The target is a DUF2188 domain-containing protein from Flavobacterium noncentrifugens, or possibly one domain of it. Its site combines residues from several strands with the neighbouring loops.

Target sequence: MEHSIHITKTPQGWAAKCSSKCAVLFASENKNAAVLGAIEAAKRLYGKAIVFIHGIDGRILEERNI

The binder is an antibody Fv, numbered sequentially along each chain, and starts as: VH: QVQLKQSGPGLVQPSQSLSITCTVSGFSLTKYDIHWVRQSPGKGLEWLGVIDDDDKTAYNTPFTSRLSINKDNSKSQVFFKMNSLQSNDTAIYYCAREEVDYGITFDYWGQGTLVTVSA VL: DILLTQSPVILSVSPGERVSFSCRASQSVEDGLHWYQQRTNGSPRLLIKYADELESGIPSRFSGSGSGTDFTLSINSVESEDIADYYCQQGFHGPPTFGAGTKLELK

This is the structural model for those sequences.
Amino acid sequence: MEHSIHITKTPQGWAAKCSSKCAVLFASENKNAAVLGAIEAAKRLYGKAIVFIHGIDGRILEERNI
Amino acid sequence: QVQLKQSGPGLVQPSQSLSITCTVSGFSLTKYDIHWVRQSPGKGLEWLGVIDDDDKTAYNTPFTSRLSINKDNSKSQVFFKMNSLQSNDTAIYYCAREEVDYGITFDYWGQGTLVTVSA
Amino acid sequence: DILLTQSPVILSVSPGERVSFSCRASQSVEDGLHWYQQRTNGSPRLLIKYADELESGIPSRFSGSGSGTDFTLSINSVESEDIADYYCQQGFHGPPTFGAGTKLELK
């Protein structure tokens, strides 16, 4: 199964998770840092993944294939 | 104790504007996003828009041209304004707090504001 | 936008019976499906979040299950105070959307 990683806005900045049940994979106050860190964590943990960056309303603003 | 209290009911003439104030207590608007949802016989529960902790907004596509959401963090107030109301805008309008978590859930809701647009 | 289809429209039951509410999503929402109760003249009340997590203060007779596209809310022994409308909601794959609701009523 292909892994999905979701990056969402939080009060502390941005956080990446694989599901509601998984721990935060990466977080940063800076959006670009959160995206880059999430990509590196996803490569390390899963090898292949799709990373989705969400807007504050849940819309997918960007997606990155790893 | 978390509360969201909305300004009272409204009778609105066609093409007029609607304004609702949501006053919150028990939490800070600098830490939580506030959403607006309406409930009508025709479309049920319908998400309208959000203002986040950092004053960013997003609106549901049909409302982009006529909806604005603002807030005053120091007064703990969120302001909903919708222009050009028509009869199918008759609904109960709610403000709701998004839980600080992974996806969008609404853990506390205002009491609702019934808005009637005369035919 | 993701369409949530709830069934049945109306559930009629006697107190003490077990009931189940169905919500089907038009595409996978993973575990991002939430359930609300709305009593007559009341606001929606969060019951279950992320498919199966009971919200604080909600009686343990409520439970949720499912993932992907098919989700179920259950009450294992209906009480008279449970008479209400029940809605599912997703807010993870696109803008938040709600099902049309299921009305629970007493026979």

All structures and judgements of binding here are computed, and none has been checked by experiment.

The first candidate has valine in place of heavy-chain Lys56, phenylalanine in place of heavy-chain Ile104 and tryptophan in place of light-chain Asp52. Under these mutations, the interface is predicted to weaken. Val56 rests on target Ile56 and Phe104 reaches target Thr8 and Gly58, but Trp52 trades a salt bridge with target Lys21 for packing. That trade may contribute, though no mutation is isolated. The starting design remains the incumbent, the best so far, on which each candidate is built.

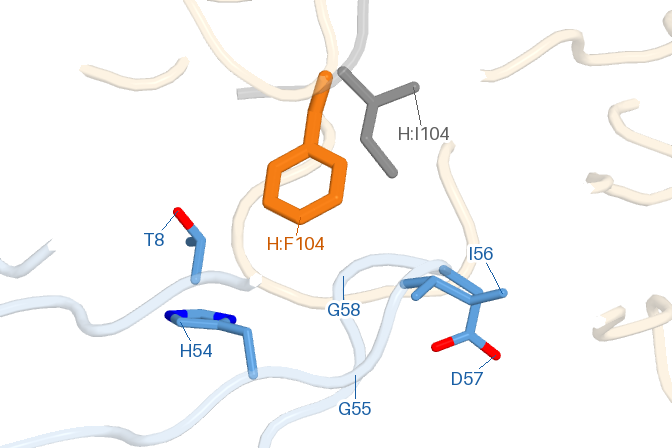
Phenylalanine (orange) in place of heavy-chain Ile104 (gray), with target residues including Thr8, Asp57 and Gly58 (blue). These views use one predicted model apiece and draw its polar contacts as dashes; the text goes by what most predictions agree on, which may be fewer bonds.

With asparagine in place of heavy-chain Asp53, leucine in place of heavy-chain Tyr102 and glutamate in place of light-chain Gly94, predicted binding ends up far worse. In the incumbent, Asp53 pairs with target Lys9, Tyr102 lies against target His6, Lys17, Ser19 and Ser20, and Gly94 bonds backbone to backbone with target Gly58. The candidate cannot be placed reliably, so its contacts are unknown.

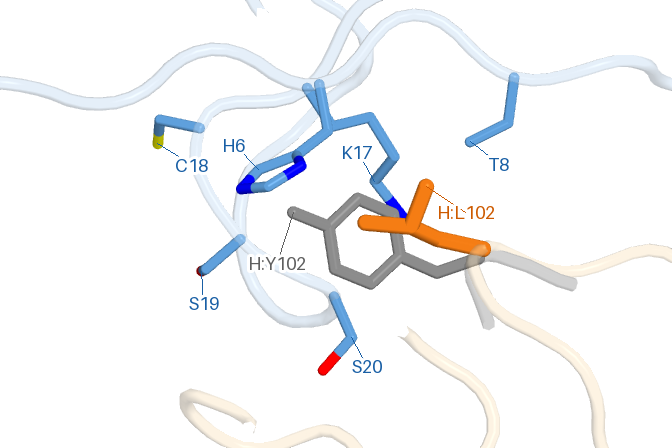
Leucine in place of heavy-chain Tyr102, with target His6, Lys17, Ser19 and Ser20.

Carrying isoleucine in place of heavy-chain Val50, the modelled complex appears about as stable as the incumbent. Both side chains lean on target Ile56, and the extra carbon seems to add nothing. Valine stays.

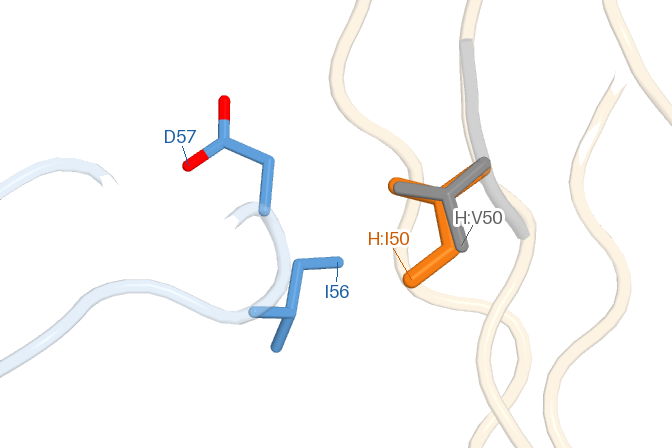
Isoleucine in place of heavy-chain Val50, with target Ile56 and Asp57.

Next come serine in place of heavy-chain Asp53, phenylalanine in place of heavy-chain Tyr102 and serine in place of light-chain Gly94. The interface is expected to become far weaker. These mutations remove a charge, a hydroxyl and glycine's backbone freedom, but without a dependable pose their effects cannot be traced.

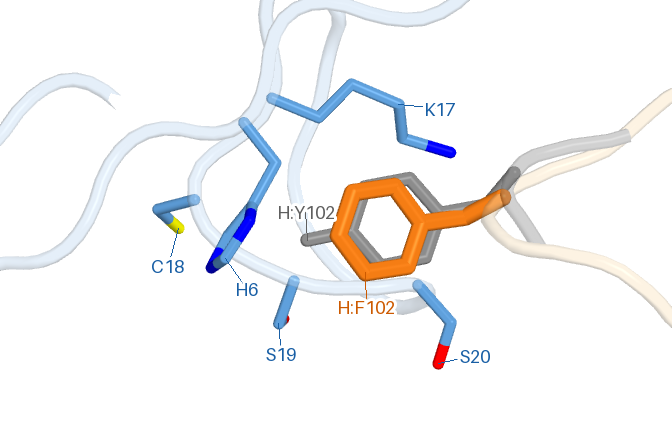
Phenylalanine in place of heavy-chain Tyr102, with target His6 and Lys17 through Ser20.

As for alanine in place of heavy-chain Thr57, serine in place of light-chain Asp31 and histidine in place of light-chain Pro95, the antibody is predicted to bind worse. Ala57 and His95 keep their predecessors' contacts. Ser31, however, gives up a hydrogen bond to target Ser20 and a salt bridge to target Lys21, which also parts from light-chain Glu53. A looser hold on this loop is a plausible cause.

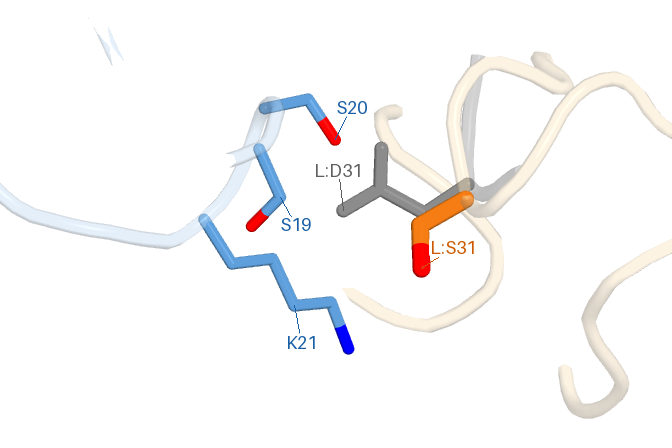
Serine in place of light-chain Asp31, with target Ser19, Ser20 and Lys21.

With phenylalanine in place of heavy-chain Asp53, the computed complex appears more stable than the incumbent. The aspartate formed a salt bridge with target Lys9; the ring instead lies across Lys9, Thr10 and Pro11, while heavy-chain Asp54 takes over the bridge. The binder thus seems to gain nonpolar contact without sacrificing charge pairing. This candidate becomes the incumbent.

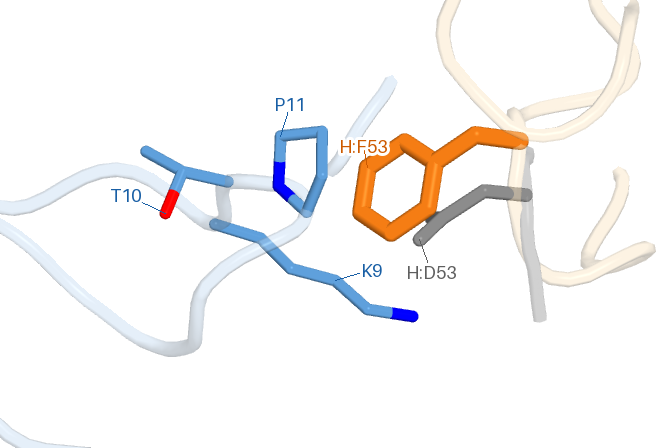
Phenylalanine in place of heavy-chain Asp53, with target Lys9, Thr10 and Pro11.

Under glutamine in place of heavy-chain Lys31, the predicted interface is neither stronger nor weaker. Glutamine settles onto target Pro11, which lysine only grazed, while light-chain Asp31 loses its salt bridge with target Lys21. The mutation is not kept.

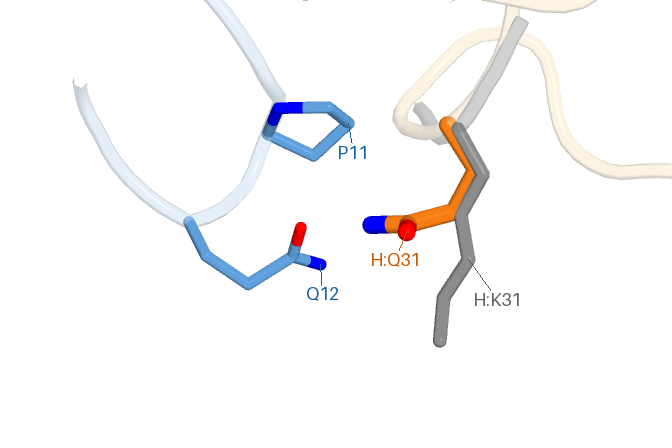
Glutamine in place of heavy-chain Lys31, with target Pro11 and Gln12.

Given asparagine in place of heavy-chain Tyr102, the antibody is expected to bind worse. The tyrosine spans target His6, Lys17, Ser19 and Ser20, whereas asparagine retains only Lys17. A small amide probably cannot cover the surface that the ring does.

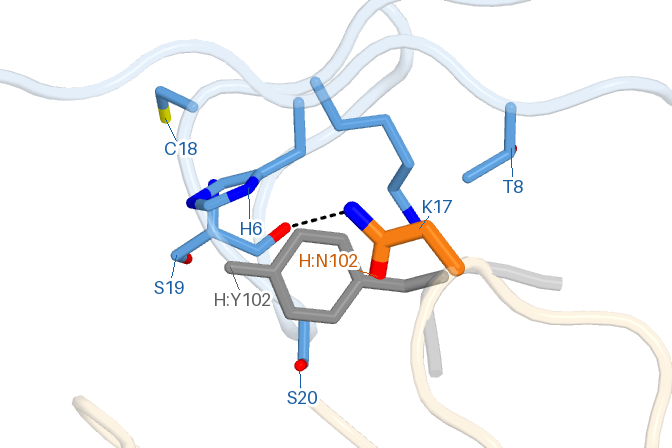
Asparagine in place of heavy-chain Tyr102, with target His6, Lys17, Ser19 and Ser20.

Carrying tyrosine in place of heavy-chain Asp52, the modelled complex appears far less stable than the incumbent. The aspartate pairs with target Lys9 and sits against target Ile56. No trustworthy pose emerges for the candidate, so lost charge and excess bulk are only likely explanations.

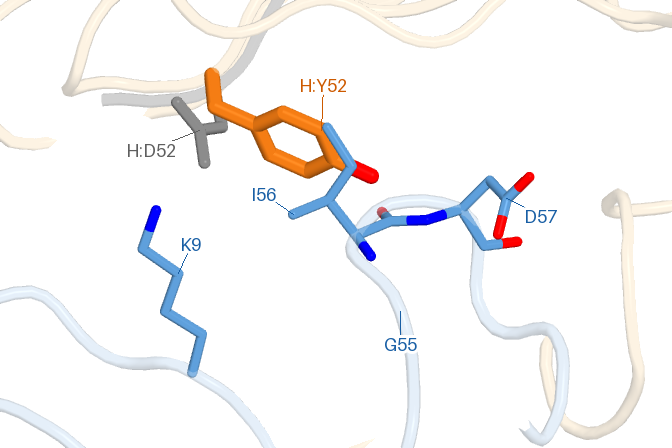
Tyrosine in place of heavy-chain Asp52, overlaid on the incumbent's pose, with target Lys9 and Ile56.

With proline in place of light-chain Asp31, the interface is predicted to become far weaker. Hydrogen bonds to the backbone and side chain of target Ser20 vanish, along with the salt bridge to target Lys21. Proline's side chain can replace none of these. It may also distort its own loop, since light-chain Glu30 loses a hydrogen bond to target His6.

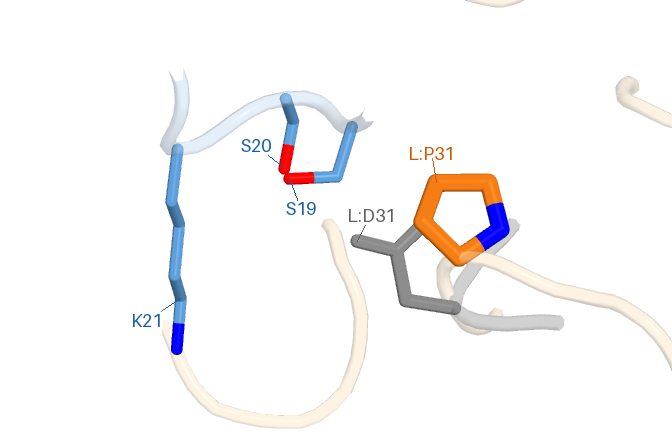
Proline in place of light-chain Asp31, with target Ser19, Ser20 and Lys21.

Another candidate combines glutamine in place of heavy-chain Lys31, glutamate in place of heavy-chain Lys56 and aspartate in place of light-chain His93. Predicted binding ends up about as good as before. Gln31 meets target Pro11, Glu56 stays peripheral, and Asp93 turns a glancing contact with target Ile60 into packing and a hydrogen bond to its backbone. Light-chain Asp31 and Tyr50 lose hydrogen bonds to target Ser20 and Lys21, respectively, perhaps offsetting the gains. The incumbent stands.

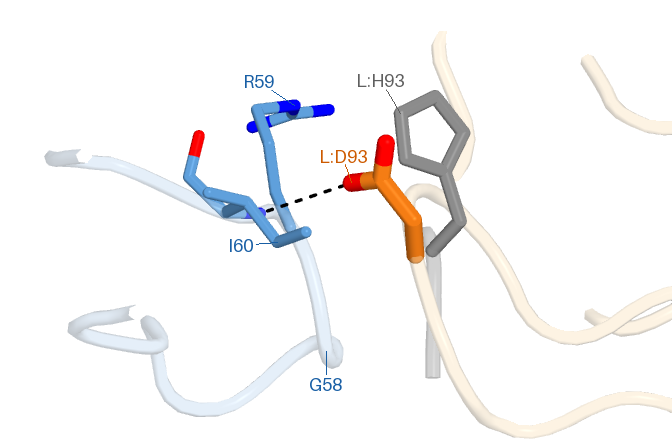
Aspartate in place of light-chain His93, with target Gly58, Arg59 and Ile60.

Bearing lysine in place of heavy-chain Phe53, the computed complex appears far less stable than the incumbent. Of the ring's packing, only that with target Pro11 survives, and the new positive charge sits near target Lys9. Repulsion probably compounds the lost contact.

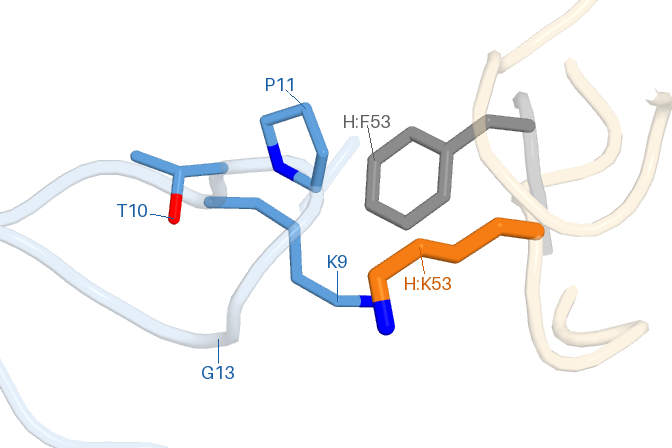
Lysine in place of heavy-chain Phe53, with target Lys9, Thr10 and Pro11.

Under serine in place of heavy-chain Asp101, the interface is expected to be neither stronger nor weaker. The incumbent's salt bridge to target Lys17 disappears and serine merely brushes target Thr8, suggesting that this charge pair contributes little. Aspartate is retained.

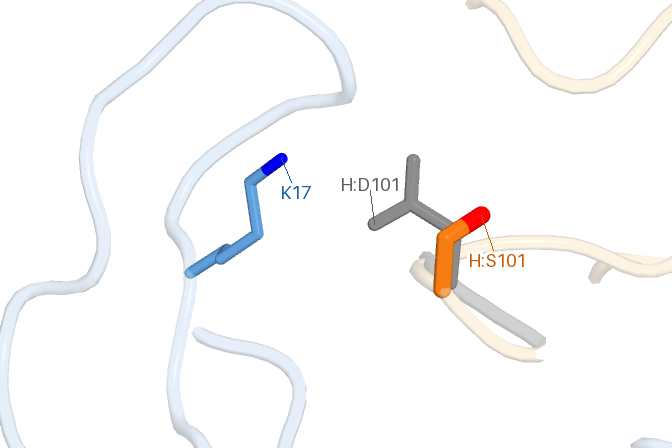
Serine in place of heavy-chain Asp101, with target Lys17.

When the heavy chain takes glutamine in place of Lys31, alanine in place of Val100 and proline in place of Tyr102, predicted binding is worse. Gln31 gains contact with target Pro11 and a hydrogen bond to target Gln12, but Ala100 withdraws from Pro11 and Pro102 touches only target Lys17. Losing the tyrosine is a likely cause, given the earlier asparagine result.

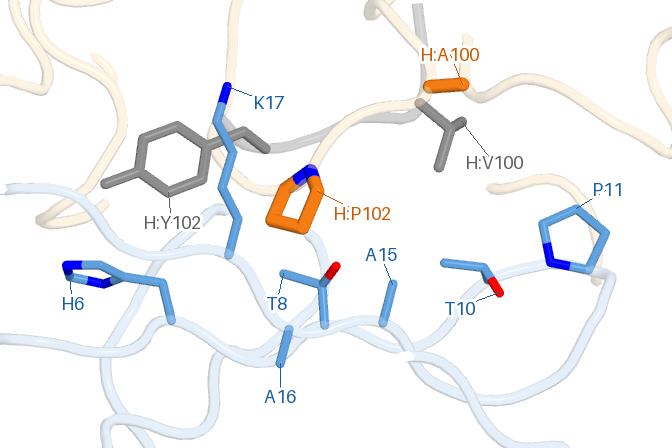
Proline in place of heavy-chain Tyr102 and alanine in place of heavy-chain Val100, with target His6, Pro11 and Lys17.

Carrying lysine in place of heavy-chain Phe53 and leucines in place of light-chain Pro95 and Pro96, the modelled complex appears far less stable than the incumbent. The leucines, like the prolines, make little contact. Lys53 hydrogen-bonds to the backbone of target Pro11 but again brings its charge near target Lys9. That mutation was very costly alone and probably dominates here.

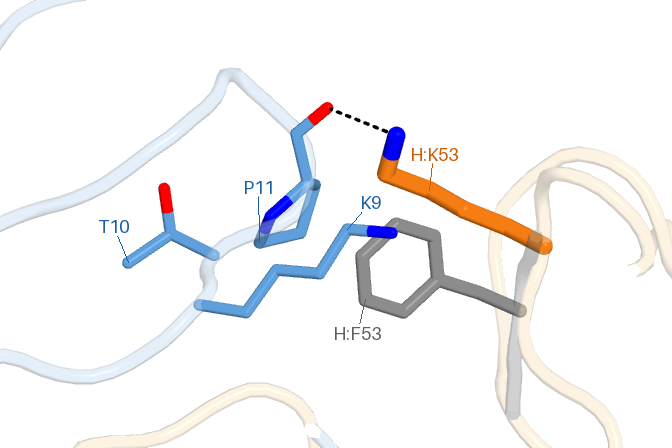
Lysine in place of heavy-chain Phe53, with target Lys9 through Pro11.

With asparagine in place of heavy-chain Thr105, aspartate in place of light-chain His93 and leucine in place of light-chain Pro96, the interface is predicted to become stronger. Asp93 again rests on target Ile60 and bonds to its backbone. Like their predecessors, Asn105 has no lasting target contact and Leu96 only skims target Asp57. Elsewhere, light-chain Phe92 reaches target Phe52, heavy-chain Val50 reaches target Asp57, and heavy-chain Tyr102 exchanges target Lys17, Ser19 and Ser20 for His54. Asp93 brought no net gain in different company, so the credit belongs to the combination, which becomes the incumbent.

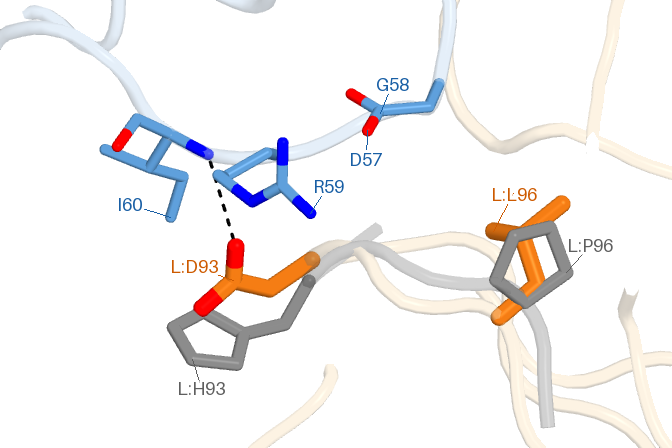
Aspartate in place of light-chain His93 and leucine in place of light-chain Pro96, with target Asp57 through Ile60.

As for glutamate in place of Lys56, serine in place of Glu98 and alanine in place of Val100, all in the heavy chain, the antibody is expected to bind about as well as before. Position 56 remains marginal and position 98 has no steady contact. Ala100 loosens the packing on target Pro11, and heavy-chain Tyr102 leaves target His54, at no evident net cost. The incumbent is unchanged.

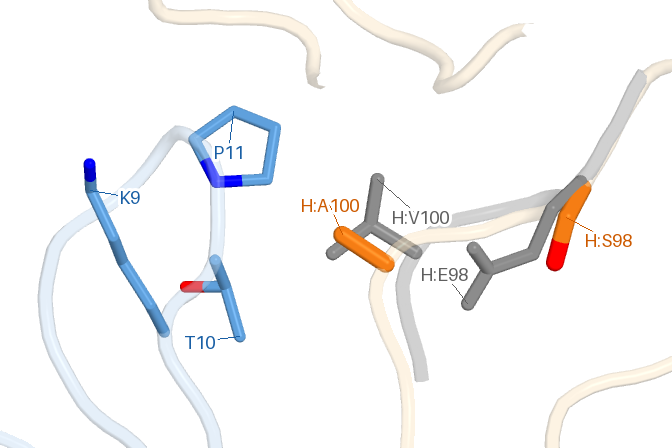
Alanine in place of heavy-chain Val100 and serine in place of heavy-chain Glu98, with target Lys9, Thr10 and Pro11.

The best design overall therefore carries heavy-chain Phe53 and Asn105 with light-chain Asp93 and Leu96. It is predicted to bind far better than the start, through a confidently modelled interface.

Final sequence: VH: QVQLKQSGPGLVQPSQSLSITCTVSGFSLTKYDIHWVRQSPGKGLEWLGVIDFDDKTAYNTPFTSRLSINKDNSKSQVFFKMNSLQSNDTAIYYCAREEVDYGINFDYWGQGTLVTVSA VL: DILLTQSPVILSVSPGERVSFSCRASQSVEDGLHWYQQRTNGSPRLLIKYADELESGIPSRFSGSGSGTDFTLSINSVESEDIADYYCQQGFDGPLTFGAGTKLELK

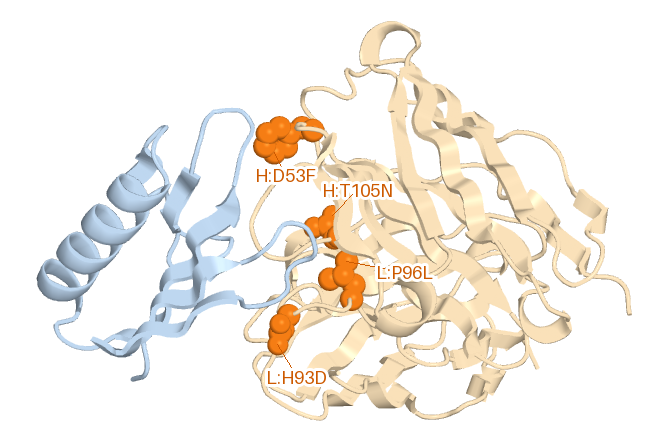
The final complex, with the target pale blue, the binder pale orange and side chains that differ from the start as orange spheres.

Against this target, the predictions favor acids at heavy-chain positions 52 and 54 to meet target Lys9, with an aromatic ring between them at 53 to cover target Lys9 through Pro11. They also favor tyrosine at heavy-chain 102 against target His6, and aspartate at light-chain 31 to hydrogen-bond with target Ser20. Less directly, they support light-chain Asp52 beside target Lys21, and light-chain Phe92, Asp93 and Gly94 along target Phe52, Ile60 and Gly58. They disfavor a positive charge at heavy-chain 53, a bulky neutral residue at heavy-chain 52, small replacements for heavy-chain Tyr102 and proline at light-chain 31.